User: The target is the ribonuclease P protein component from Saganbacteria: MKNKEFEEVYNQGQRFYSTFFTFVVLRSDCFAWGFVISKKHGSAVCRNKIKRRLRSIVDKIKGSLSNPFRVIVIPKPGINKFKFGELVEKFIEATRKAKLIS

The starting antibody Fv, numbered sequentially along each chain, is: VH: QVQLQESGGDLVKPGGSLRLSCAASGFDDDADDMNWVRQAPGKGLEWLSSIFIMFGFTNYADSVKGRFTISRDNAKNSLYLQMNSLRAEDTAVYYCARTDGSIGYGPVLVYWGQGTLVTVSS VL: QSALTQPPSASGSPGQSVTISCTGTSSIIGNYDYLSWYQQHPGKAPKLMIYEVSKRPSGVPDRFSGSKSGNTASLTVSGLQAEDEADYFCSSLGTNNRWVFGGGTKLTVL

Folding the sequences together gives this model.
């Protein structure tokens, strides 16, 4: 997601809150994903690891989405303690709350 | 200790300009929104503008768009509001306010300064 | 007129419960959980009391509670105390990530 697209989603998207994520969602004609990883998650190395794990989850669920959206994913501190399977479960809860899965 | 402190409120004539500052201390994260909110004497709260600290994304209320400009200096942990073409109805106490990204929701103003008074009068 | 409508005043006696309403639209209240409540004593900055409709930040007593039904959110103050006398504002996000405040309710403790 390019910086101008990122700003558009941030300013015009709807916010959906879950226990470990905030999703900012804007209806679109294509799928795009962006990530906001707070410094509260730790070092740049830790934040890059979180980003890679979340991108892996997004890649796994793309085929389950019925309508195209552009989404900013904002994880809350504490998600780096989860094993990948647990992180997937928390991410899916957030996608349901944000009505990304029909 | 987390703290927000506004400054720069003054008496100005209609059509004039004024720049408000907000000094932030005790914050070490940039995944927050900073905001300006005003309150006219004896009236309610009015949101004016926001900036997302990490990327500098700005937003404005229609009442001030084109006249007011929000900006930040991340190195100084400071927020600014440049106010141009001031009108009598801009007379208010101006607050800066900040979200808390660790809670993970943007529409919650967790931290507030004490406010600075702007008076626009002939 | 504000997009969030509050009664201008409310009152109760010490120890009673009082409820303050905040009415908006489905796009502001009904479909989303953005709603928060702020308390403001005279000459002071607002203080966050409730967020996400019903959650209390640390340090806010549990006698403050929030709920919503349809397009109306409610702040309930139980066990009313003299220090609860203040102005109360609801707030939510409107369209285009713009914040909206209600007009405020002055709560008087009799």
């Amino acid at each position: 997601m390019k910086n101008k697209e990122f700003e558009e989603v941030y300013n015009q998207g709807q916010r959906f809150y879950s226990t470990f994520f905030t999703f900012v969602v804007l209806r679109s004609d294509c799928f795009a994903w962006g990530f906001v990883i707070s410094k509260k998650h730790g070092s740049a190395v830790c934040r890059n690891k979180i980003k890679r794990r979340l991108r892996s989850i997004v890649d796994k669920i793309k085929g389950s989405l019925s309508n195209p959206f552009r989404v900013i994913v904002i994880p809350k501190p504490g998600i780096n303690k989860f094993k990948f399977g647990e992180l997937v479960e928390k991410f899916i809860e957030a996608t349901r709350k944000a009505k990304l899965i029909s | 200790q987390v703290q927000l402190q506004e400054s720069g409120g003054d008496l100005v004539k209609p059509g004039g300009s004024l720049r408000l500052s907000c000094a932030a201390s005790g914050f070490d994260d940039d995944a927050d929104d900073m905001n300006w909110v005003r309150q006219a004497p004896g009236k309610g709260l009015e949101w004016l503008s926001s900036i997302f600290i990490m990327f500098g994304f700005t937003n404005y209320a229609d009442s001030v768009k084109g006249r007011f400009t929000i900006s930040r200096d991340n190195a100084k942990n400071s927020l600014y509001l440049q106010m141009n073409s001031l009108r009598a109805e801009d007379t208010a106490v101006y607050y800066c306010a900040r979200t808390d990204g660790s809670i993970g929701y943007g529409p919650v103003l967790v931290y507030w300064g004490q406010g600075t008074l702007v008076t626009v009068s002939s | 007129q504000s997009a969030l409508t509050q009664p201008p005043s409310a009152s109760g006696s010490p120890g009673q419960s009082v409820t303050i309403s905040c009415t908006g639209t489905s796009s502001i209240i009904g479909n989303y959980d953005y709603l928060s409540w702020y308390q403001q004593h005279p000459g002071k900055a607002p203080k966050l009391m409730i967020y996400e409709v019903s959650k209390r930040p640390s340090g806010v007593p549990d006698r403050f509670s929030g709920s919503k039904s349809g397009n109306t959110a409610s702040l309930t103050v139980s066990g009313l105390q003299a220090e609860d006398e203040a102005d109360y504002f609801c707030s939510s996000l409107g369209t285009n990530n713009r914040w909206v405040f209600g007009g405020g309710t002055k709560l008087t403790v009799l």

Reply: All structures and binding effects discussed here are predicted rather than measured.

User: The first mutant combines heavy F57L, S102G and I103T. Heavy Phe57 rests against target Phe6, Glu7 and Tyr10, while heavy Ser102 grazes target Lys40 and Pro77, and heavy Ile103 grazes target Lys76. What happens?

Reply: The predicted effect is strongly negative, and no reliable binding arrangement emerges. Losing the aromatic ring may matter, but the edits are not separated here.

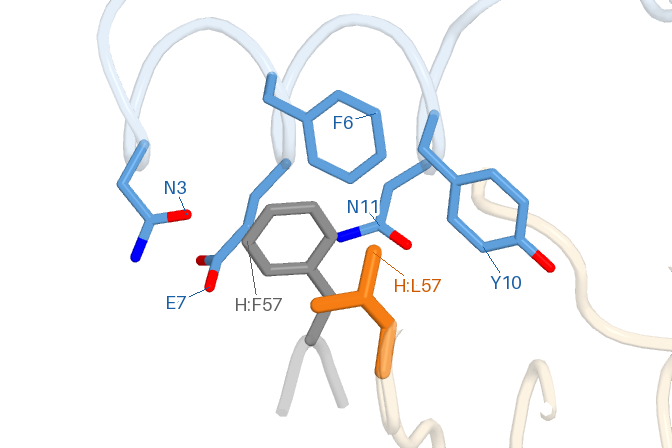
Heavy F57L is shown with the old side chain gray, the new one orange, and target residues, including Phe6, Glu7 and Tyr10, blue. Throughout, dashed lines are the polar contacts of just the one model drawn; the description keeps to bonds found in a majority of the models.

User: What about heavy D33M, F57I and Y105K? Besides the ring, this replaces heavy Asp33, which hydrogen-bonds to target Tyr10, and heavy Tyr105, which brushes target Tyr17 and Thr22.

Reply: The mutant has a large negative predicted effect, and its placement is uncertain. Branched isoleucine may substitute poorly for a flat ring, though either other edit could contribute.

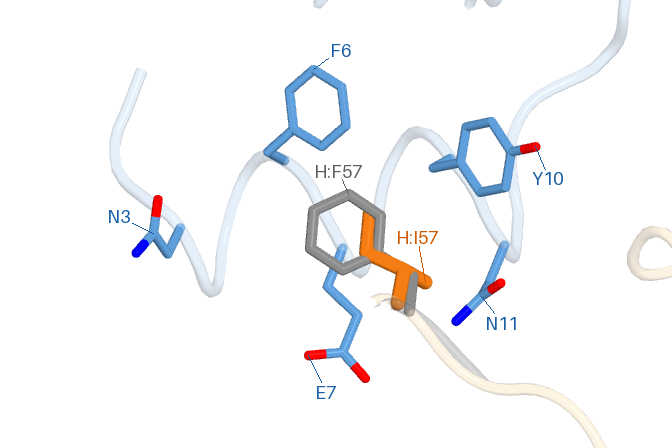
Heavy F57I appears beside target Phe6, Glu7 and Tyr10.

User: And heavy D30E, F55N and G104P? Heavy Asp30 skims target Lys39, heavy Phe55 contacts target Phe6, and the heavy Gly104 backbone hydrogen-bonds to target Thr22.

Reply: The prediction is sharply negative, with no trustworthy contacts to inspect. Asparagine gives up hydrophobic surface and proline restricts the backbone; either could be responsible.

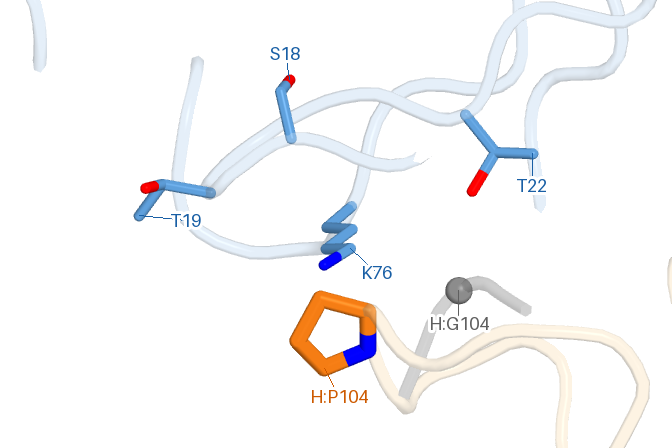
Heavy G104P is overlaid on the earlier pose, near target Thr22 and Lys76.

User: What does heavy Y105D do alone, given the tyrosine's marginal contact with target Tyr17 and Thr22?

Reply: Its predicted effect is strongly positive, making this mutant the incumbent, the design that further edits build on. Heavy Asp105 sits against target Ser18, and its backbone hydrogen-bonds to target Lys76. Light Asn97 gains packing against target Arg15, while light Tyr32 and Tyr34 lose contacts with target Gln14 and Arg15, respectively. A small acidic residue probably suits this polar, lysine-flanked spot better than a bulky ring.

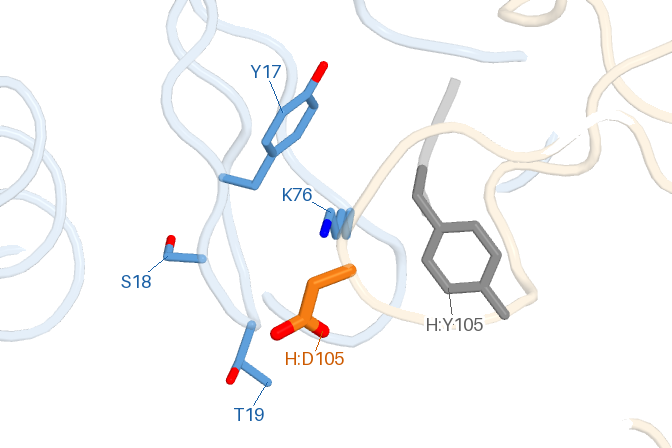
Heavy Y105D is drawn near target Ser18 and Lys76, with the old binder overlaid on the new pose.

User: Consider heavy T58A and G106A with light T95N. The heavy Thr58 backbone hydrogen-bonds to target Glu7 and Asn11, heavy Gly106 grazes target Tyr17, and light Thr95 has no lasting contact.

Reply: The predicted effect is positive, and all three edits enter the incumbent. Heavy Ala106 now presses against target Tyr17, heavy Ala58 keeps the backbone bond to target Asn11, and light Asn95 remains unengaged. Heavy Asp30 gains a hydrogen bond to target Ser38, while light Asn97 loses packing against target Asn11. The new methyl beside the tyrosine is a plausible but unisolated cause.

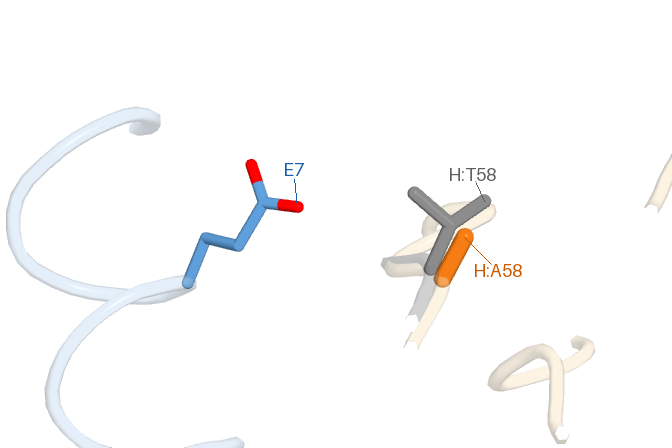
Heavy T58A is shown with target Glu7.

User: How do heavy D33G, F57L and G104N fare? Heavy Asp33 and Phe57 both engage target Tyr10, and heavy Gly104 now just reaches target Lys76.

Reply: They come out strongly negative in the prediction, leaving the complex ill-defined. Trimming two partners of target Tyr10 may hurt, as may replacing a flexible glycine.

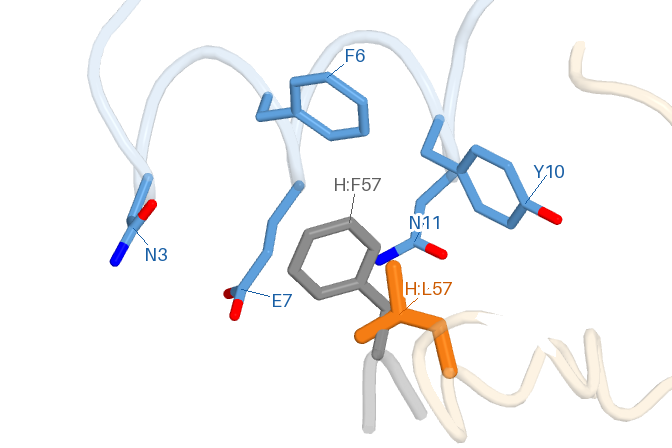
Heavy F57L faces target Phe6, Glu7 and Tyr10.

User: Heavy Asp29 hydrogen-bonds to target Ser38 and lies against target Lys40. What follows from heavy D29N?

Reply: A large negative predicted effect follows, without a dependable structure. In this incumbent, the charge near target Lys40 may help hold the loop, though that need not apply in other surroundings.

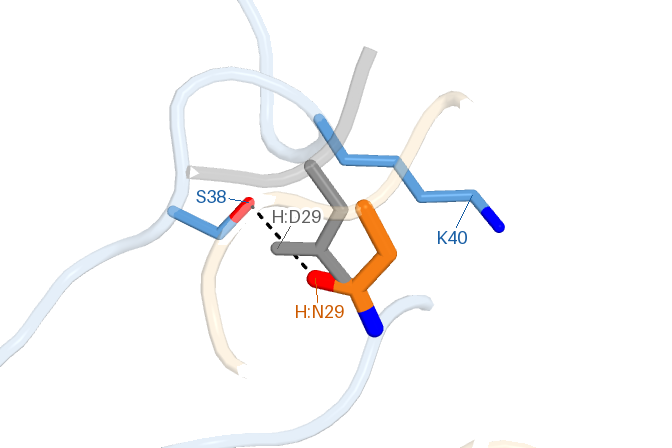
Heavy D29N appears with target Ser38 and Lys40.

User: What about heavy F55L and F57H with light L93Y? Both phenylalanines touch target Phe6, and light Leu93 brushes target Arg15 and Tyr17.

Reply: The predicted effect is steeply negative, and the antibody cannot be placed reliably. Weaker aromatic packing around target Phe6 is one possible reason; crowding by the added tyrosine is another.

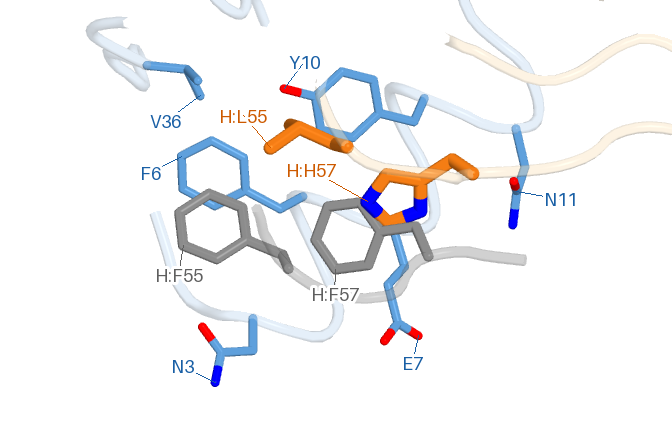
Heavy F57H and F55L are drawn with target Phe6, Tyr10 and Val36.

User: And light Y32F, Y34N and N96P? Light Tyr32 skims target Arg15 and Tyr17, light Tyr34 leans on target Tyr17, and light Asn96 grazes target Asn11 and Gln12.

Reply: Together they have a negative predicted effect. Light Pro96 settles against target Gln12, but light Phe32 has no stable contact and light Asn34 hardly reaches target Tyr17. Some heavy-chain contacts with target Tyr10, Asn11 and Ser38 also vanish. The losses seem to outweigh the gain.

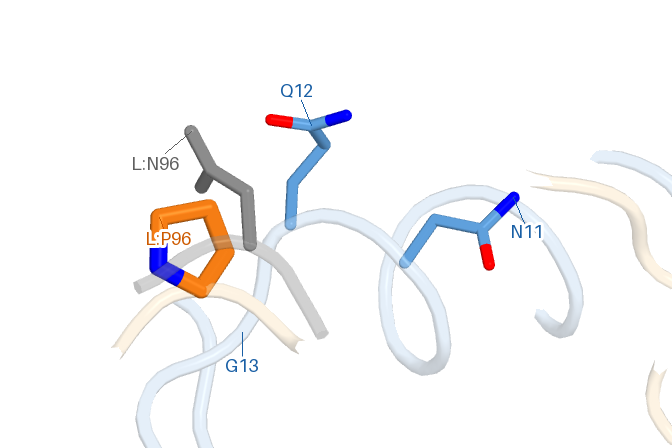
Light N96P is shown beside target Asn11, Gln12 and Gly13.

User: Heavy Ala31 sits against target Ser38. What does heavy A31L do?

Reply: The effect is predicted to be negative. Leucine keeps that contact and reaches target Ile74, and heavy Met54 and Phe55 gain packing. However, heavy Asp30 loses its hydrogen bonds to target Ser38 and the Lys39 backbone, suggesting that the bulk displaces a useful polar neighbor.

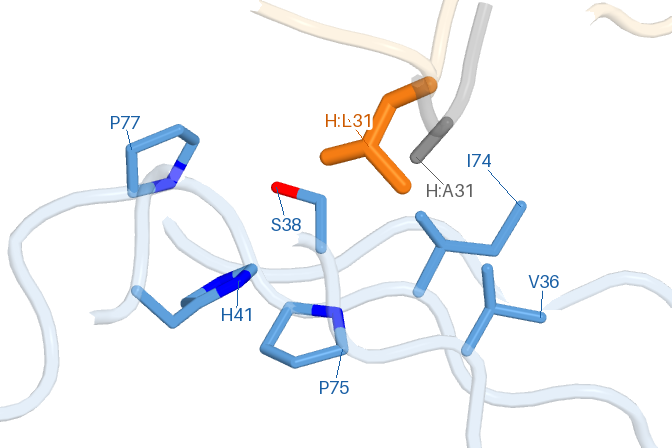
Heavy A31L appears among target Val36, Ser38 and Ile74.

User: Take heavy F57Y and D105S with light N97K. Heavy Phe57 covers target Phe6, Glu7 and Tyr10, heavy Asp105 meets target Ser18 and Lys76, and light Asn97 touches target Arg15.

Reply: The prediction is strongly negative, with no settled geometry. An added hydroxyl, a lost acid or a lysine beside target Arg15 could each interfere.

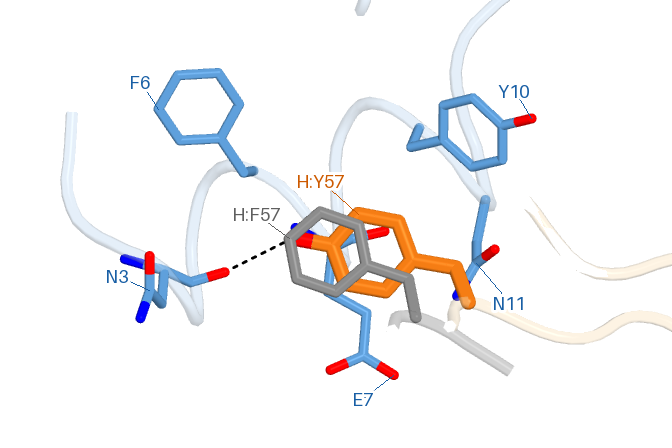
Heavy F57Y is drawn near target Phe6, Glu7 and Tyr10.

User: What happens with heavy F57L alone, replacing the ring against target Phe6, Glu7 and Tyr10?

Reply: That edit suffices for a large negative predicted effect, and no credible pose remains. Leucine is also hydrophobic, so this target helix probably needs the ring's broad, flat shape.

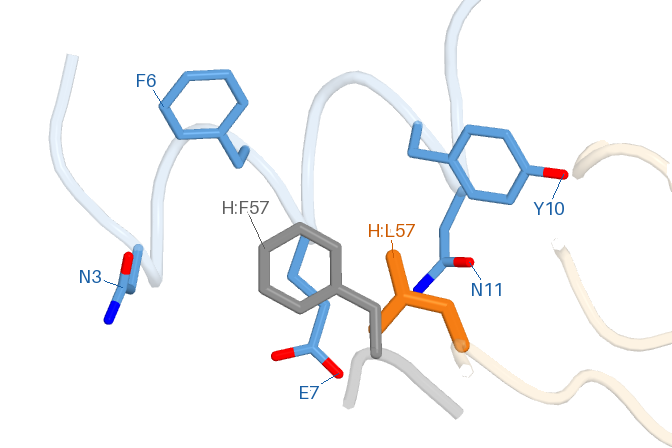
Heavy F57L is pictured with target Phe6, Glu7 and Tyr10.

User: How about heavy A31Y, A58N and N59L? Heavy Ala31 touches target Ser38, while the heavy Ala58 backbone and heavy Asn59 engage target Asn11.

Reply: Their predicted effect is heavily negative, and the new contacts are uncertain. Tyrosine may crowd its loop, or leucine may be a poor partner for polar target Asn11.

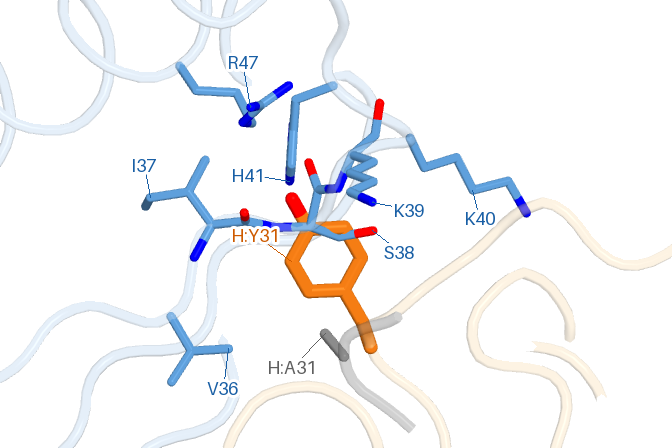
Heavy A31Y is overlaid on the earlier pose, near target Val36, Ser38 and His41.

User: And heavy D29N, G101T and S102L? Heavy Asp29 contacts target Ser38 and Lys40, heavy Gly101 has no consistent partner, and heavy Ser102 grazes target Lys40.

Reply: The predicted effect is positive, and the incumbent takes all three edits. Heavy Leu102 nestles against target Lys40, Lys76 and Pro77, and heavy Thr101 brushes target Lys76. Heavy Asn29 preserves the aspartate's contacts, though heavy Ala31 loosens from target Ser38. Since heavy D29N alone is strongly negative, the other edits apparently compensate, perhaps through leucine covering the proline and the lysines' hydrocarbon stems.

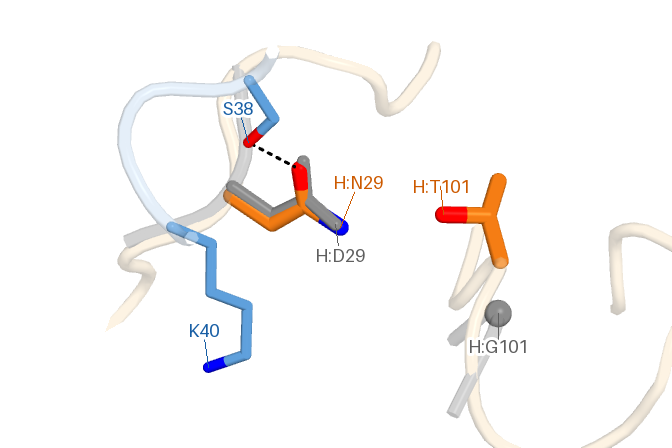
Heavy D29N and G101T are shown with target Ser38 and Lys40.

User: What of heavy A31N, D33L and M54Y? Heavy Ala31 skims target Val36 and Ser38, heavy Asp33 hydrogen-bonds to target Tyr10, and heavy Met54 rests on target Val36.

Reply: The predicted effect is about neutral, so the incumbent stays. Heavy Asn31 meets target Ser38 and Ile74, and heavy Tyr54 retains target Val36. Heavy Leu33 scarcely reaches target Tyr10, and heavy-chain contacts with target Asn11 disappear. Gains and losses may cancel.

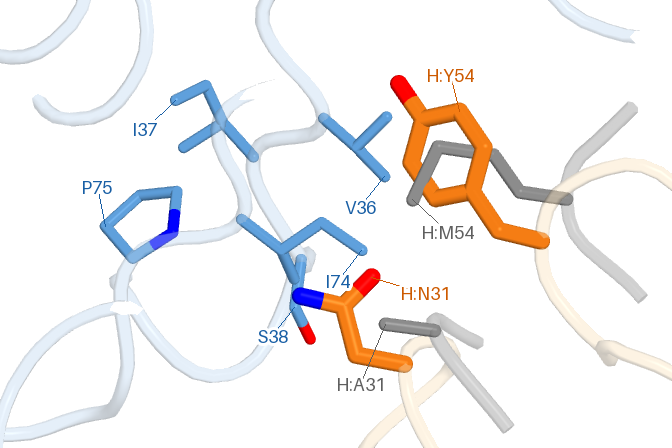
Heavy A31N and M54Y appear near target Val36, Ser38 and Ile74.

User: Heavy Gly104 only brushes target Lys76. What does heavy G104S do?

Reply: It has a strongly negative predicted effect. Serine makes the same faint contact, while target Lys76 gains a salt bridge to heavy Asp105 but loses packing with heavy Leu102. Target Asn11 loses packing with heavy Asn59 and light Asn97. These mixed changes do not clearly explain so large a drop; the loop may need glycine's backbone freedom.

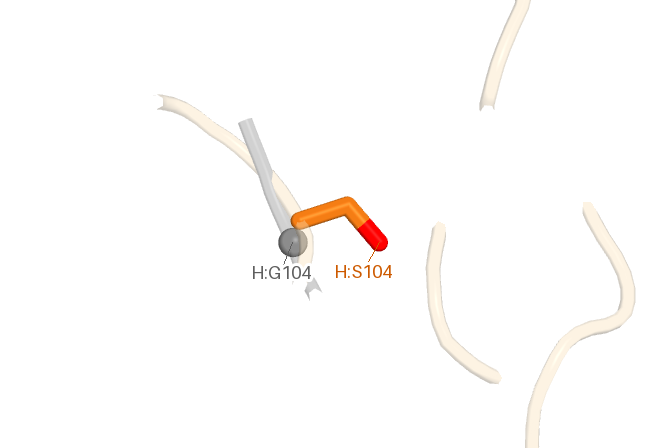
Heavy G104S is shown with no target residue close enough to draw.

User: Which design is best overall?

Reply: It is the incumbent carrying heavy D29N, T58A, G101T, S102L, Y105D and G106A plus light T95N, whose combined predicted effect is strongly positive relative to the start.

Its sequence is: VH: QVQLQESGGDLVKPGGSLRLSCAASGFDNDADDMNWVRQAPGKGLEWLSSIFIMFGFANYADSVKGRFTISRDNAKNSLYLQMNSLRAEDTAVYYCARTDTLIGDAPVLVYWGQGTLVTVSS VL: QSALTQPPSASGSPGQSVTISCTGTSSIIGNYDYLSWYQQHPGKAPKLMIYEVSKRPSGVPDRFSGSKSGNTASLTVSGLQAEDEADYFCSSLGNNNRWVFGGGTKLTVL

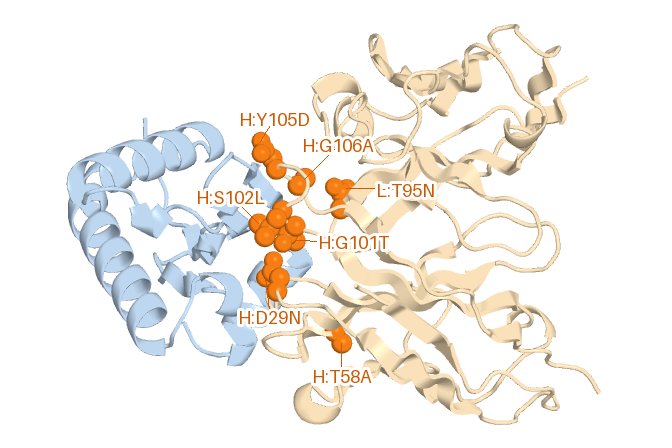
The whole final complex shows the target in pale blue, the binder in pale orange, and side chains changed from the start as orange spheres.

User: What does this target want from a binder?

Reply: The predictions favor aromatic packing around target Phe6 and Tyr10, most clearly from heavy Phe57, alongside heavy Phe52 and Phe55. They favor small, acidic heavy Asp105 near target Ser18 and Lys76, with flexible heavy Gly104 beside it. Grouped edits also support hydrophobic heavy Leu102 by target Pro77, and heavy Ala106 and light Tyr34 against target Tyr17. Polar heavy Asp28, Asn29 and Asp30 engage target Ser38 through Lys40, while heavy Asn59 and light Asn97 meet target Asn11.

The predictions disfavor replacing heavy Phe57 or Gly104, putting leucine at heavy position 31, and neutralizing heavy Asp29 without the accompanying edits at heavy positions 101 and 102.